A tryptophan in one of the target's loops offered the broadest side chain of the binding site, which it shared with two strand tyrosines and a proline-rich loop. The target was a Deinococcus protein of the alkyl hydroperoxide reductase/thiol-specific antioxidant/Mal allergen family, and the binder was a helical miniprotein of 71 residues.

Target sequence: MLSTLVALTALQVAPPLRVRDDAGRARLVKPTTRPLLLSFWATWCPPCREELPRLAEAARGGRVQVLAVNYGESPAQVRAYLKRAGLGALPVAFAGPAELNAWPLPGLPASALVDTRGALKAVQYGPLGAAQLKRWLDALPR

Starting binder: NYITREQMDEMLRFMRKMFQKLNRAKNRARRTGSEADRREFKKVFREHEKYFRKYPKAYEKFKEQEEAAAQ

Predicted structure:
């Protein structure tokens, strides 16, 4: 019997993530030329709201593509909130239970880092603090 | 304490059901604007938070166990 060593080197591929734009058009989320930082949030989630400015900063920094995936709220509600918060430029998309069937979401907030090959490099359930986000970004290749 | 794969899967199913219930309660409260629905949302929010607060550490422990078993 030959040994089965494959499990020791397995890469984890990020689950498929379907989202909707403001018009309700579905798309599959894929990284492109930069790693993808996903943040799952809702306007009624206080620790989610506290993280959004850091996500906007990370998006401007150019090391990652950022997508703030709003859970279960309408685009109009979310856009009004973001405008009031001064975060109108934050990249957002929309999803509910049907879109997130393959993506285990036990609660909010949750964050994930996906590399350019689609591998799931890191996951944080619960708040993602500034120090942890910095560690994720510092670990990215140049 | 050791967490089996079956226990972790059950925890995730439970948390997802509670989270979906929370989302429905929030949407109803927004839609109706009624005080009763707002109180129900706050109750369901507190219940979900009670369990979800523990989920990150349970998940981290389960992942550490998987890594150790793969050695």
């Amino acid at each position: 019997m030959l040994s089965t060593l494959v499990a020791l080197t397995a890469l984890q591929v990020a689950p498929p993530l379907r989202v909707r734009d403001d018009a309700g058009r579905a798309r599959l989320v894929k990284p492109t030329t930069r790693p993808l930082l996903l943040s799952f949030w809702a306007t009624w989630c206080p620790p989610c709201r506290e993280e959004l400015p850091r996500l906007a900063e990370a998006a401007r920094g150019g090391r990652v593509q950022v997508l703030a995936v709003n859970y279960g709220e309408s685009p109009a509600q979310v856009r009004a909130y973001l405008k009031r918060a001064g975060l109108g430029a934050l990249p957002v998309a929309f999803a509910g239970p049907a879109e997130l069937n393959a993506w285990p979401l036990p609660g909010l907030p949750a964050s994930a880092l996906v590399d350019t090959r689609g591998a799931l490099k890191a996951v944080q359930y619960g708040p993602l603090g500034a120090a942890q986000l910095k560690r994720w970004l510092d670990a990215l290749p140049r | 304490n050791y967490i089996t794969r079956e226990q972790m899967d059950e925890m995730l199913r439970f948390m997802r059901k509670m989270f979906q219930k929370l989302n429905r309660a929030k949407n109803r409260a927004r839609r109706t604007g009624s005080e009763a629905d707002r109180r129900e949302f706050k109750k369901v929010f507190r219940e979900h938070e009670k369990y979800f607060r523990k989920y990150p550490k349970a998940y981290e422990k389960f992942k550490e166990q998987e890594e150790a078993a793969a050695q």

All structures and binding effects described here came from computation, and none was measured.

At the start, the binder's first helix lay against target W44, Y71 and the loop from P104 to L108. Its second helix met W44, the same loop and target Y125. Substitutions were always made in the binder, and each mutant was built on the running best and compared with it.

## Glutamate at 19

F19->E replaced a first-helix phenylalanine that lay against target W44, Y71 and L105 through L108. The mutant came out far behind in the prediction and could not be placed reliably on the target. A carboxylate in this largely nonpolar pocket would probably lose its water with little in return.

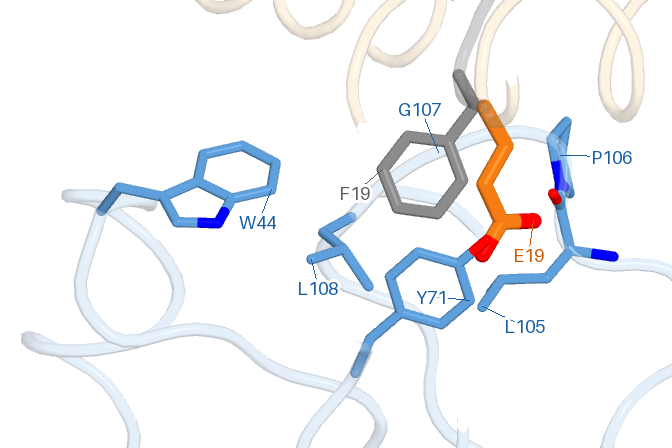
F19->E overlaid on the earlier pose near target W44, Y71 and P106, with the old side chain gray, the new one orange and target residues blue. Dashes in these pictures mark polar contacts in a single prediction; some don't hold up in repeat predictions, and the text doesn't count them.

## Positions 16, 48 and 52

R16->K, H48->Y and F52->W were made together. R16 had only grazed target N101, L105 and P106. In the second helix, H48 had hydrogen-bonded to the target's P106 backbone, and F52 had rested on P106, G107, L108 and G126.

The combination underperformed in silico. K16 bonded to the target's N101 backbone, and both Y48 and W52 to that of L108, but the bond to P106 disappeared and binder F45 left target W44. The new bonds apparently did not repay the disruption, though no single substitution could be blamed.

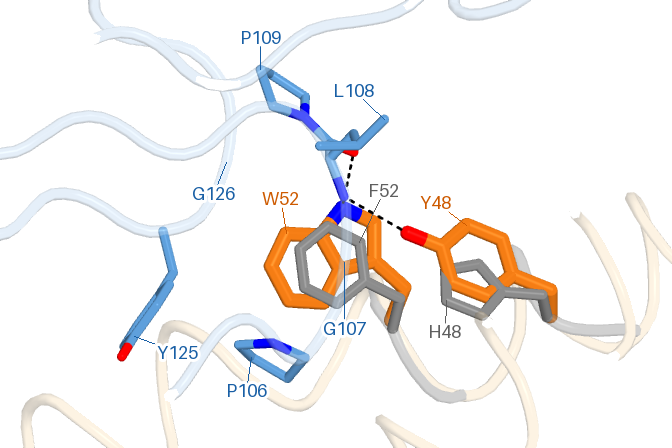
F52->W and H48->Y beside target P106 through P109, Y125 and G126.

## Tryptophan at 52

F52->W was then made alone, enlarging the ring that covered target P106 through L108 and G126. The result was a large predicted loss. The binder shifted, and W52 kept the loop but exchanged G126 for W44 and Y71, suggesting that the indole did not fit the original seat.

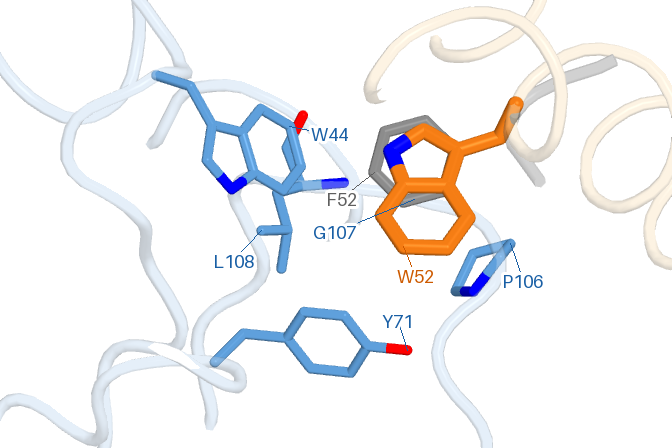
F52->W near target W44, Y71 and P106 through L108, with the old binder overlaid on the new pose.

## Phenylalanine at 59

Y59->F removed the hydroxyl from a second-helix ring that leaned on target Y125. This was expected to hurt badly, and no dependable binding arrangement emerged. A polar group may have mattered here, but the starting contacts showed no hydrogen bond to explain it.

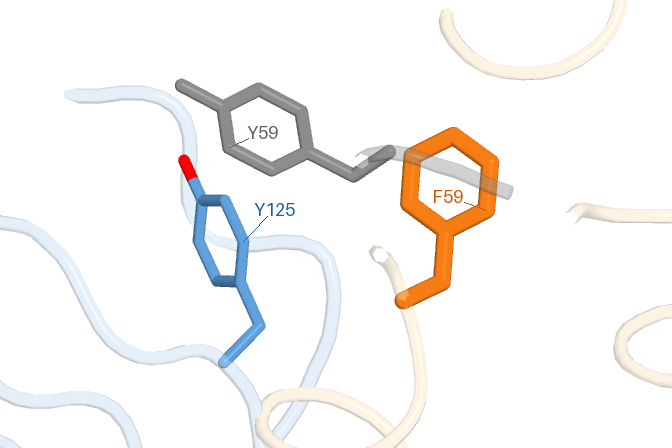
Y59->F beside target Y125, overlaid on the earlier pose.

## Methionine at 45

F45->M changed a second-helix residue in contact with target W44. The mutant was expected to be a much weaker binder, and its position was uncertain. A flexible methionine may have supported the tryptophan, or the binder's own fold, less well than a rigid ring.

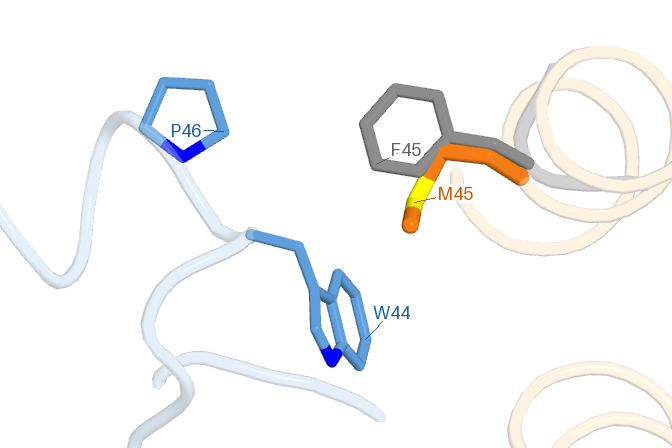
F45->M near target W44 and P46, overlaid on the earlier pose.

## Alanine at 23

N23->A shortened a first-helix residue that touched target Y71. It came out ahead in the prediction and became the running best. A23 still met Y71, and binder Y59 gained contact with target V123. Alanine favors helices, and it probably also spared the cost of pressing an unpaired amide against an aromatic ring.

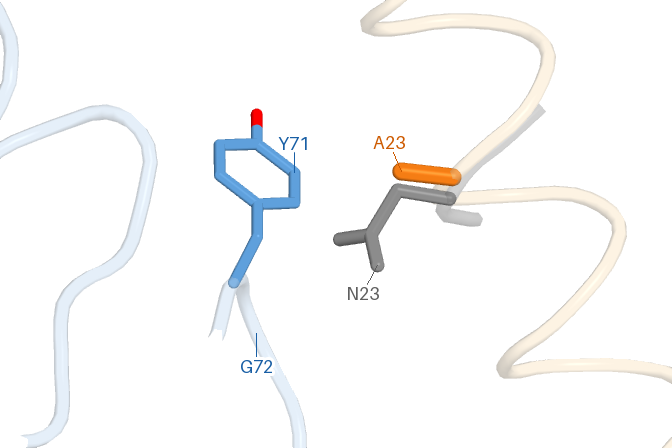
N23->A beside target Y71 and G72.

## Positions 15, 27 and 55

This mutant combined M15->Q, N27->D and Y55->F. In the first helix, M15 had lain on target P106 and N27 had brushed G72, while Y55 in the second had touched P106 and Y125.

The set underperformed severely in silico, leaving the complex poorly defined. Glutamine may have been too polar for the proline, or aspartate too close to target E73, but their effects were not separated.

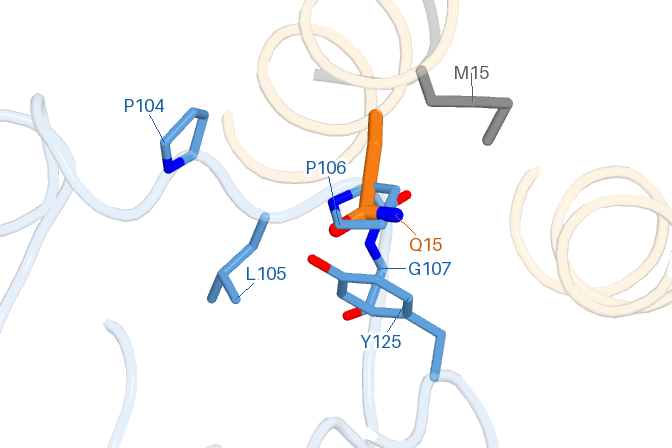
M15->Q near target P104 through G107 and Y125, overlaid on the earlier pose.

## Leucine at 19

F19->L put a smaller hydrophobe in the pocket formed by target W44, Y71 and the proline-rich loop. A large predicted loss followed. L19 no longer reached W44 or P106, and binder H48 lost its bond to the P106 backbone. New contacts elsewhere, including hydrogen bonds to target W103 and T43, did not compensate. Leucine seemed too small to span the pocket.

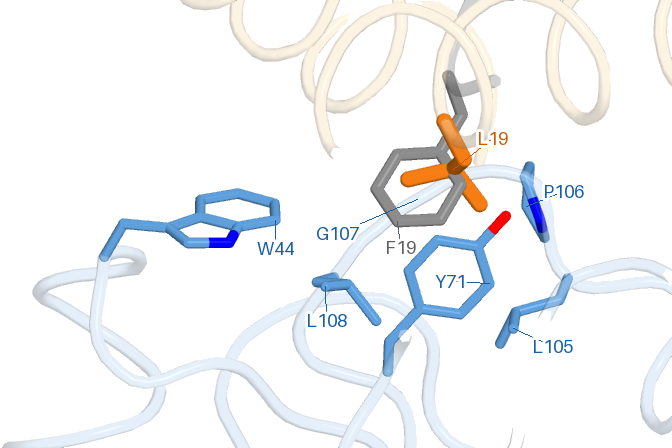
F19->L among target W44, Y71 and L105 through L108.

## Tyrosine at 19

F19->Y added a hydroxyl to the ring lodged between target W44, Y71 and the loop. The mutant fell far behind in the prediction, with no trustworthy placement. The pocket probably lacked either room or a hydrogen-bond partner for the extra group.

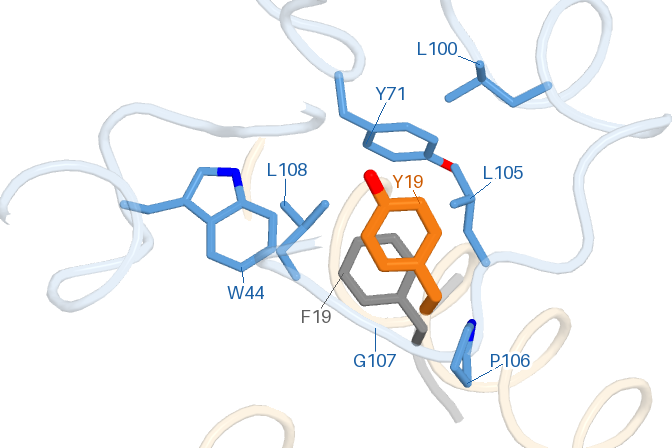
F19->Y among target W44, Y71, L100 and L105 through L108.

## Threonine at 26

K26->T replaced a first-helix lysine lying along target W44. It was expected to hurt greatly, and the modelled binder found no settled position. Lysine can lay its long aliphatic chain across an indole, whereas threonine probably fell short and suited the helix less well.

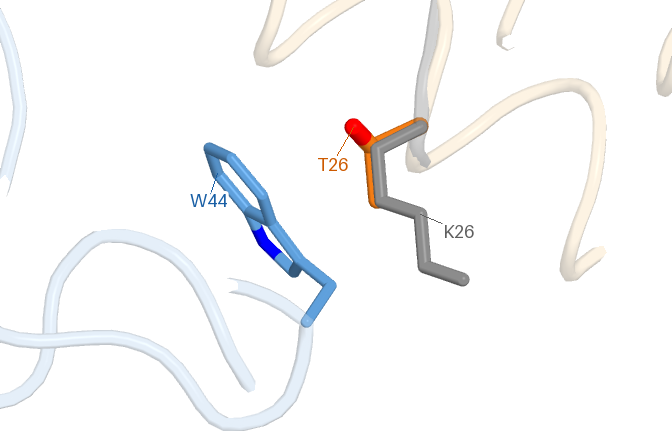
K26->T beside target W44, overlaid on the earlier pose.

## Threonine at 48

H48->T exchanged the histidine bonded to the target's P106 backbone for a shorter polar residue. This mutant was expected to be a far weaker binder and could not be positioned with confidence. Its hydroxyl was probably too close to the helix to reach the loop.

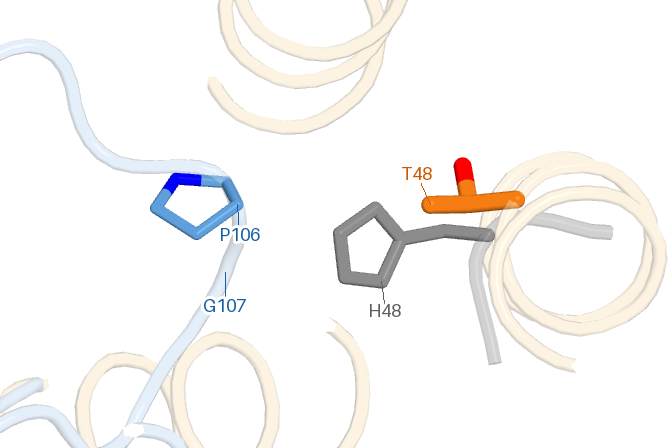
H48->T near target P106 and G107, overlaid on the earlier pose.

## Glutamine at 16

R16->Q altered a first-helix arginine that, in the running best, bonded to target N101 and touched P104. The mutant outperformed its parent in silico and was carried forward.

Q16 kept only the P104 contact, but the start of the helix now engaged the target's N-terminal segment. Binder R5 and D9 bonded to the backbone of target A7, and D9 also touched V6. Removing a long, charged side chain may have let that segment settle against the binder.

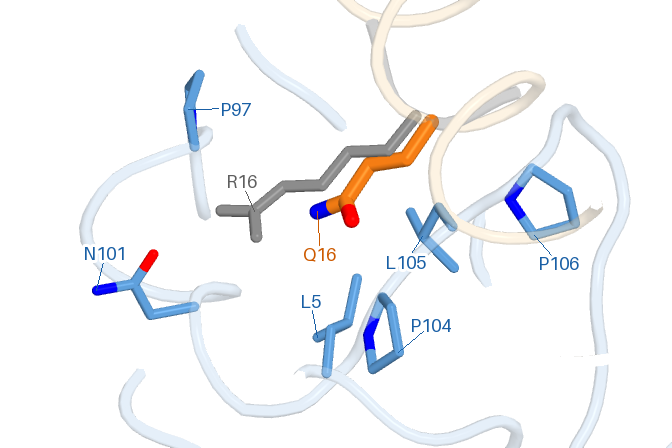
R16->Q near target L5, P97, N101 and P104 through P106.

## Positions 16, 30 and 59

Q16->A, R30->E and Y59->H were combined. Q16 had touched target P104, and R30, in the first helix, had formed a salt bridge with E73 and a hydrogen bond with Q77. Y59 by now bonded to the target's L8 backbone and lay against L8, V123 and Y125.

The mutant came out about level in the prediction and was not kept. A16 made only glancing contacts, and E30 retained the Q77 bond but faced the like charge of E73. H59 preserved the backbone bond and still met V123 and Y125, consistent with a polar ring suiting this position. Added contacts with target S3, V6 and A7 may have offset any losses.

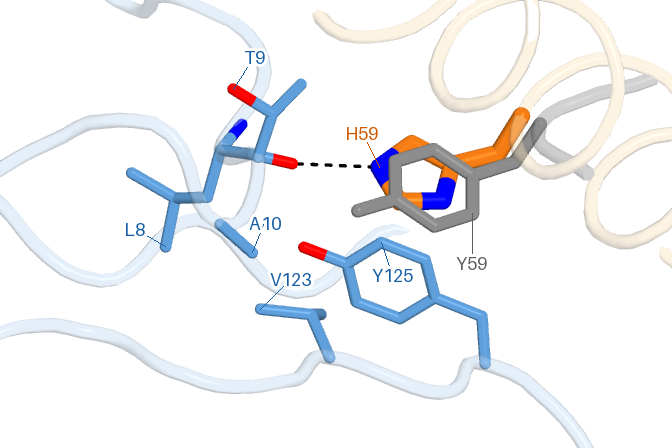
Y59->H near target L8, T9, A10, V123 and Y125.

## Glutamine at 48

H48->Q offered a flexible amide in place of the ring bonded to the target's P106 backbone. The predicted loss was large. Q48 merely skimmed P106 and G107, the binder moved, and its R5 and D9 lost their hold on the target's N-terminal segment. As with threonine and tyrosine, polarity alone did not preserve the bond to P106, which seemed to require histidine's geometry.

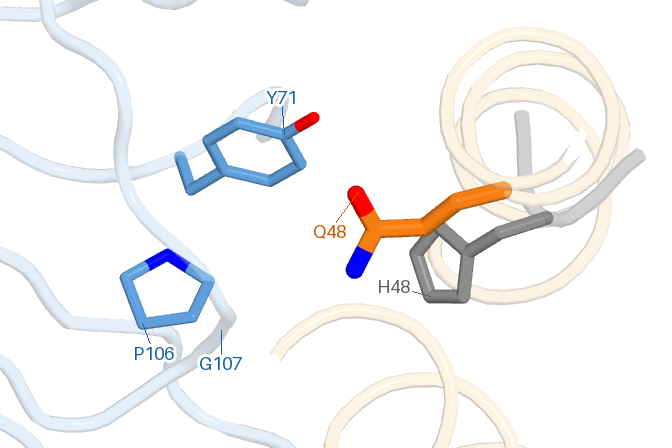
H48->Q near target Y71, P106 and G107, with the old binder overlaid on the new pose.

## Leucine at 52

F52->L removed the ring covering target P106 through L108 and G126. The mutant underperformed by a wide margin in silico and had no well-defined orientation. Glycines leave backbone exposed, and a flat phenyl ring probably covered it better than branched leucine or oversized tryptophan.

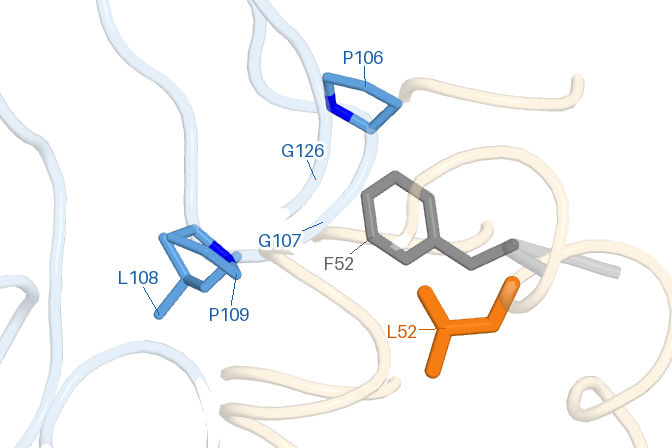
F52->L near target P106 through P109 and G126, overlaid on the earlier pose.

## Phenylalanine at 9

D9->F replaced the first-helix aspartate that touched target V6 and bonded to the A7 backbone. The change was expected to hurt considerably. F9 met target M1, L2 and L5 instead, while binder R5 and L12 both lost A7. Hydrophobic contact with the chain's tip was apparently a poor substitute for backbone hydrogen bonds.

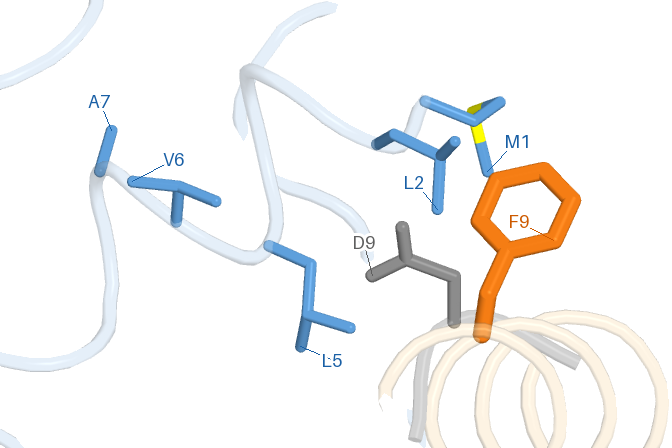
D9->F beside target M1, L2, L5, V6 and A7.

## Positions 19, 52 and 55

F19->W, F52->A and Y55->H changed aromatic residues that all touched target P106. F19 had also reached W44 and Y71, F52 G126, and Y55 Y125. Together they came out far behind in the prediction, without a credible docked structure. Crowding at 19 and a cavity at 52 were both plausible, but neither was isolated.

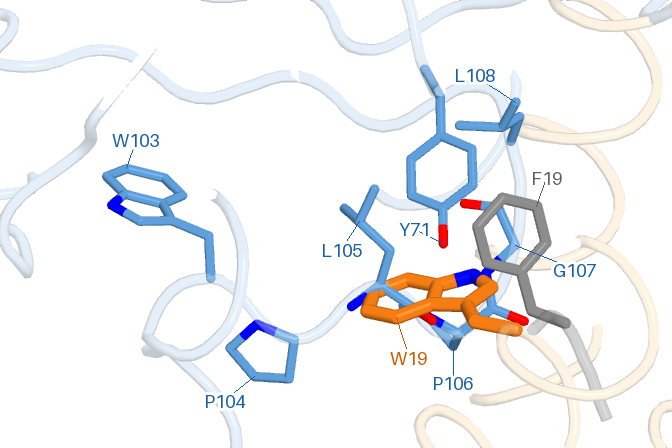
F19->W near target Y71 and W103 through L108, overlaid on the earlier pose.

## Positions 16, 55 and 56

Q16->W was combined with Y55->F and P56->V. Q16 had touched target P104, Y55 had lain on P106 and Y125, and P56 on Y125. The mutant was expected to be a stronger binder and became the running best.

W16 spread across target L5, Y71, P97, L100, P104 and L105, while F55 and V56 kept their predecessors' partners. Binder K63 gained a bond to the target's V123 backbone, although F19 lost P106 and Y59 no longer packed against target L8. The indole plausibly filled a hydrophobic hollow, and removing proline may have steadied the second helix, but the gain belonged to the set as a whole.

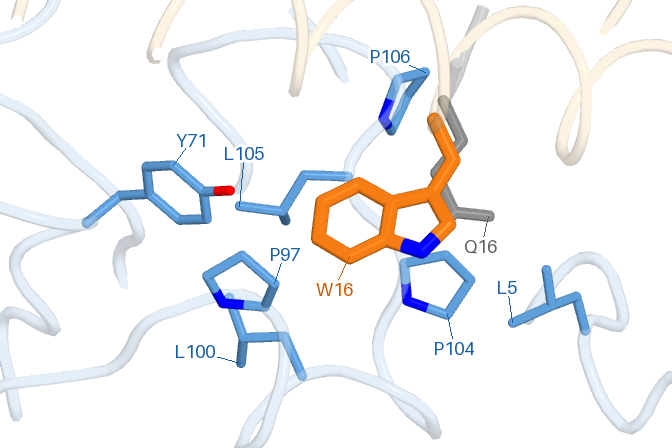
Q16->W among target L5, Y71, P97, L100 and P104 through P106.

## Glycine at 19

F19->G deleted the side chain contacting target W44, Y71, L105, G107 and L108. This brought a large predicted loss. G19 scarcely reached Y71, and binder R5, M8 and D9 lost contacts with the target's N-terminal segment. Glycine presumably emptied the pocket and loosened the helix, even with W16 nearby.

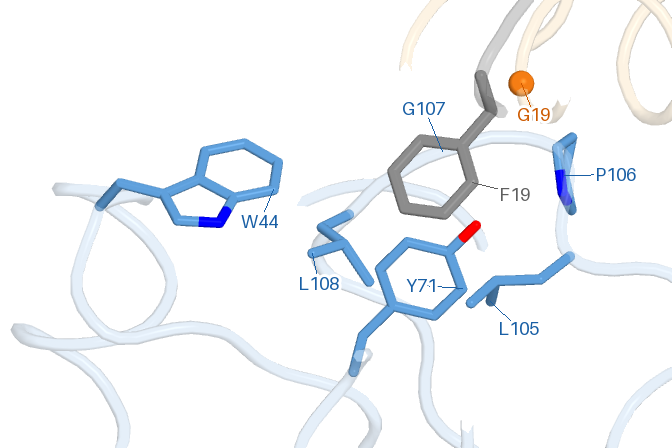
F19->G near target W44, Y71 and L105 through L108.

## What the target asked of a binder

The best design overall differed from the start by R16->W, N23->A, Y55->F and P56->V. It came out far ahead of the start in the prediction, with a confidently modelled interface.

Final binder: NYITREQMDEMLRFMWKMFQKLARAKNRARRTGSEADRREFKKVFREHEKYFRKFVKAYEKFKEQEEAAAQ

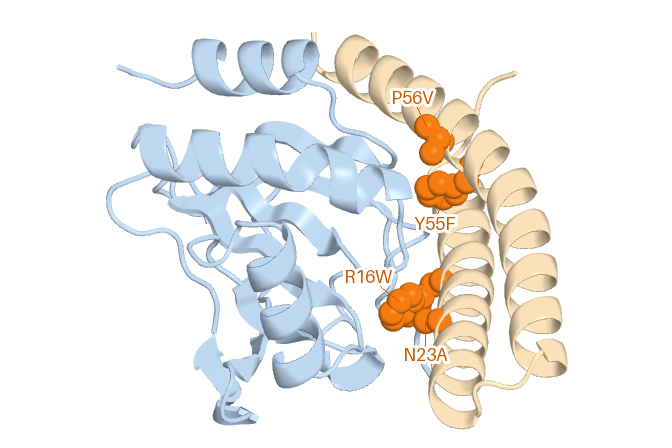
The final complex, with the target pale blue, the binder pale orange and the side chains that differ from the start shown as orange spheres.

The predictions favored a closely fitted aromatic core. Binder position 19 needed phenylalanine between target W44, Y71 and the proline-rich loop, and position 52 needed it over G107 and G126. Histidine was preferred at 48, where it bonded to the target's P106 backbone. Target W44 was best served by keeping binder K26 and F45, although F41 had replaced F45 as its partner in the final model.

Around this core, the models favored alanine at 23 against target Y71 and aspartate at 9 against the A7 backbone. A ring able to hydrogen-bond seemed to suit 59. Position 16 did better with glutamine than arginine, and the best design placed tryptophan there, together with nonpolar residues at 55 and 56 against target Y125.

The predictions argued against charge, a hydroxyl or a smaller residue at 19, and against enlarging or shrinking 52. They also disfavored shortening 26, and trading the backbone hydrogen bonds of 9 or 48 for other contacts.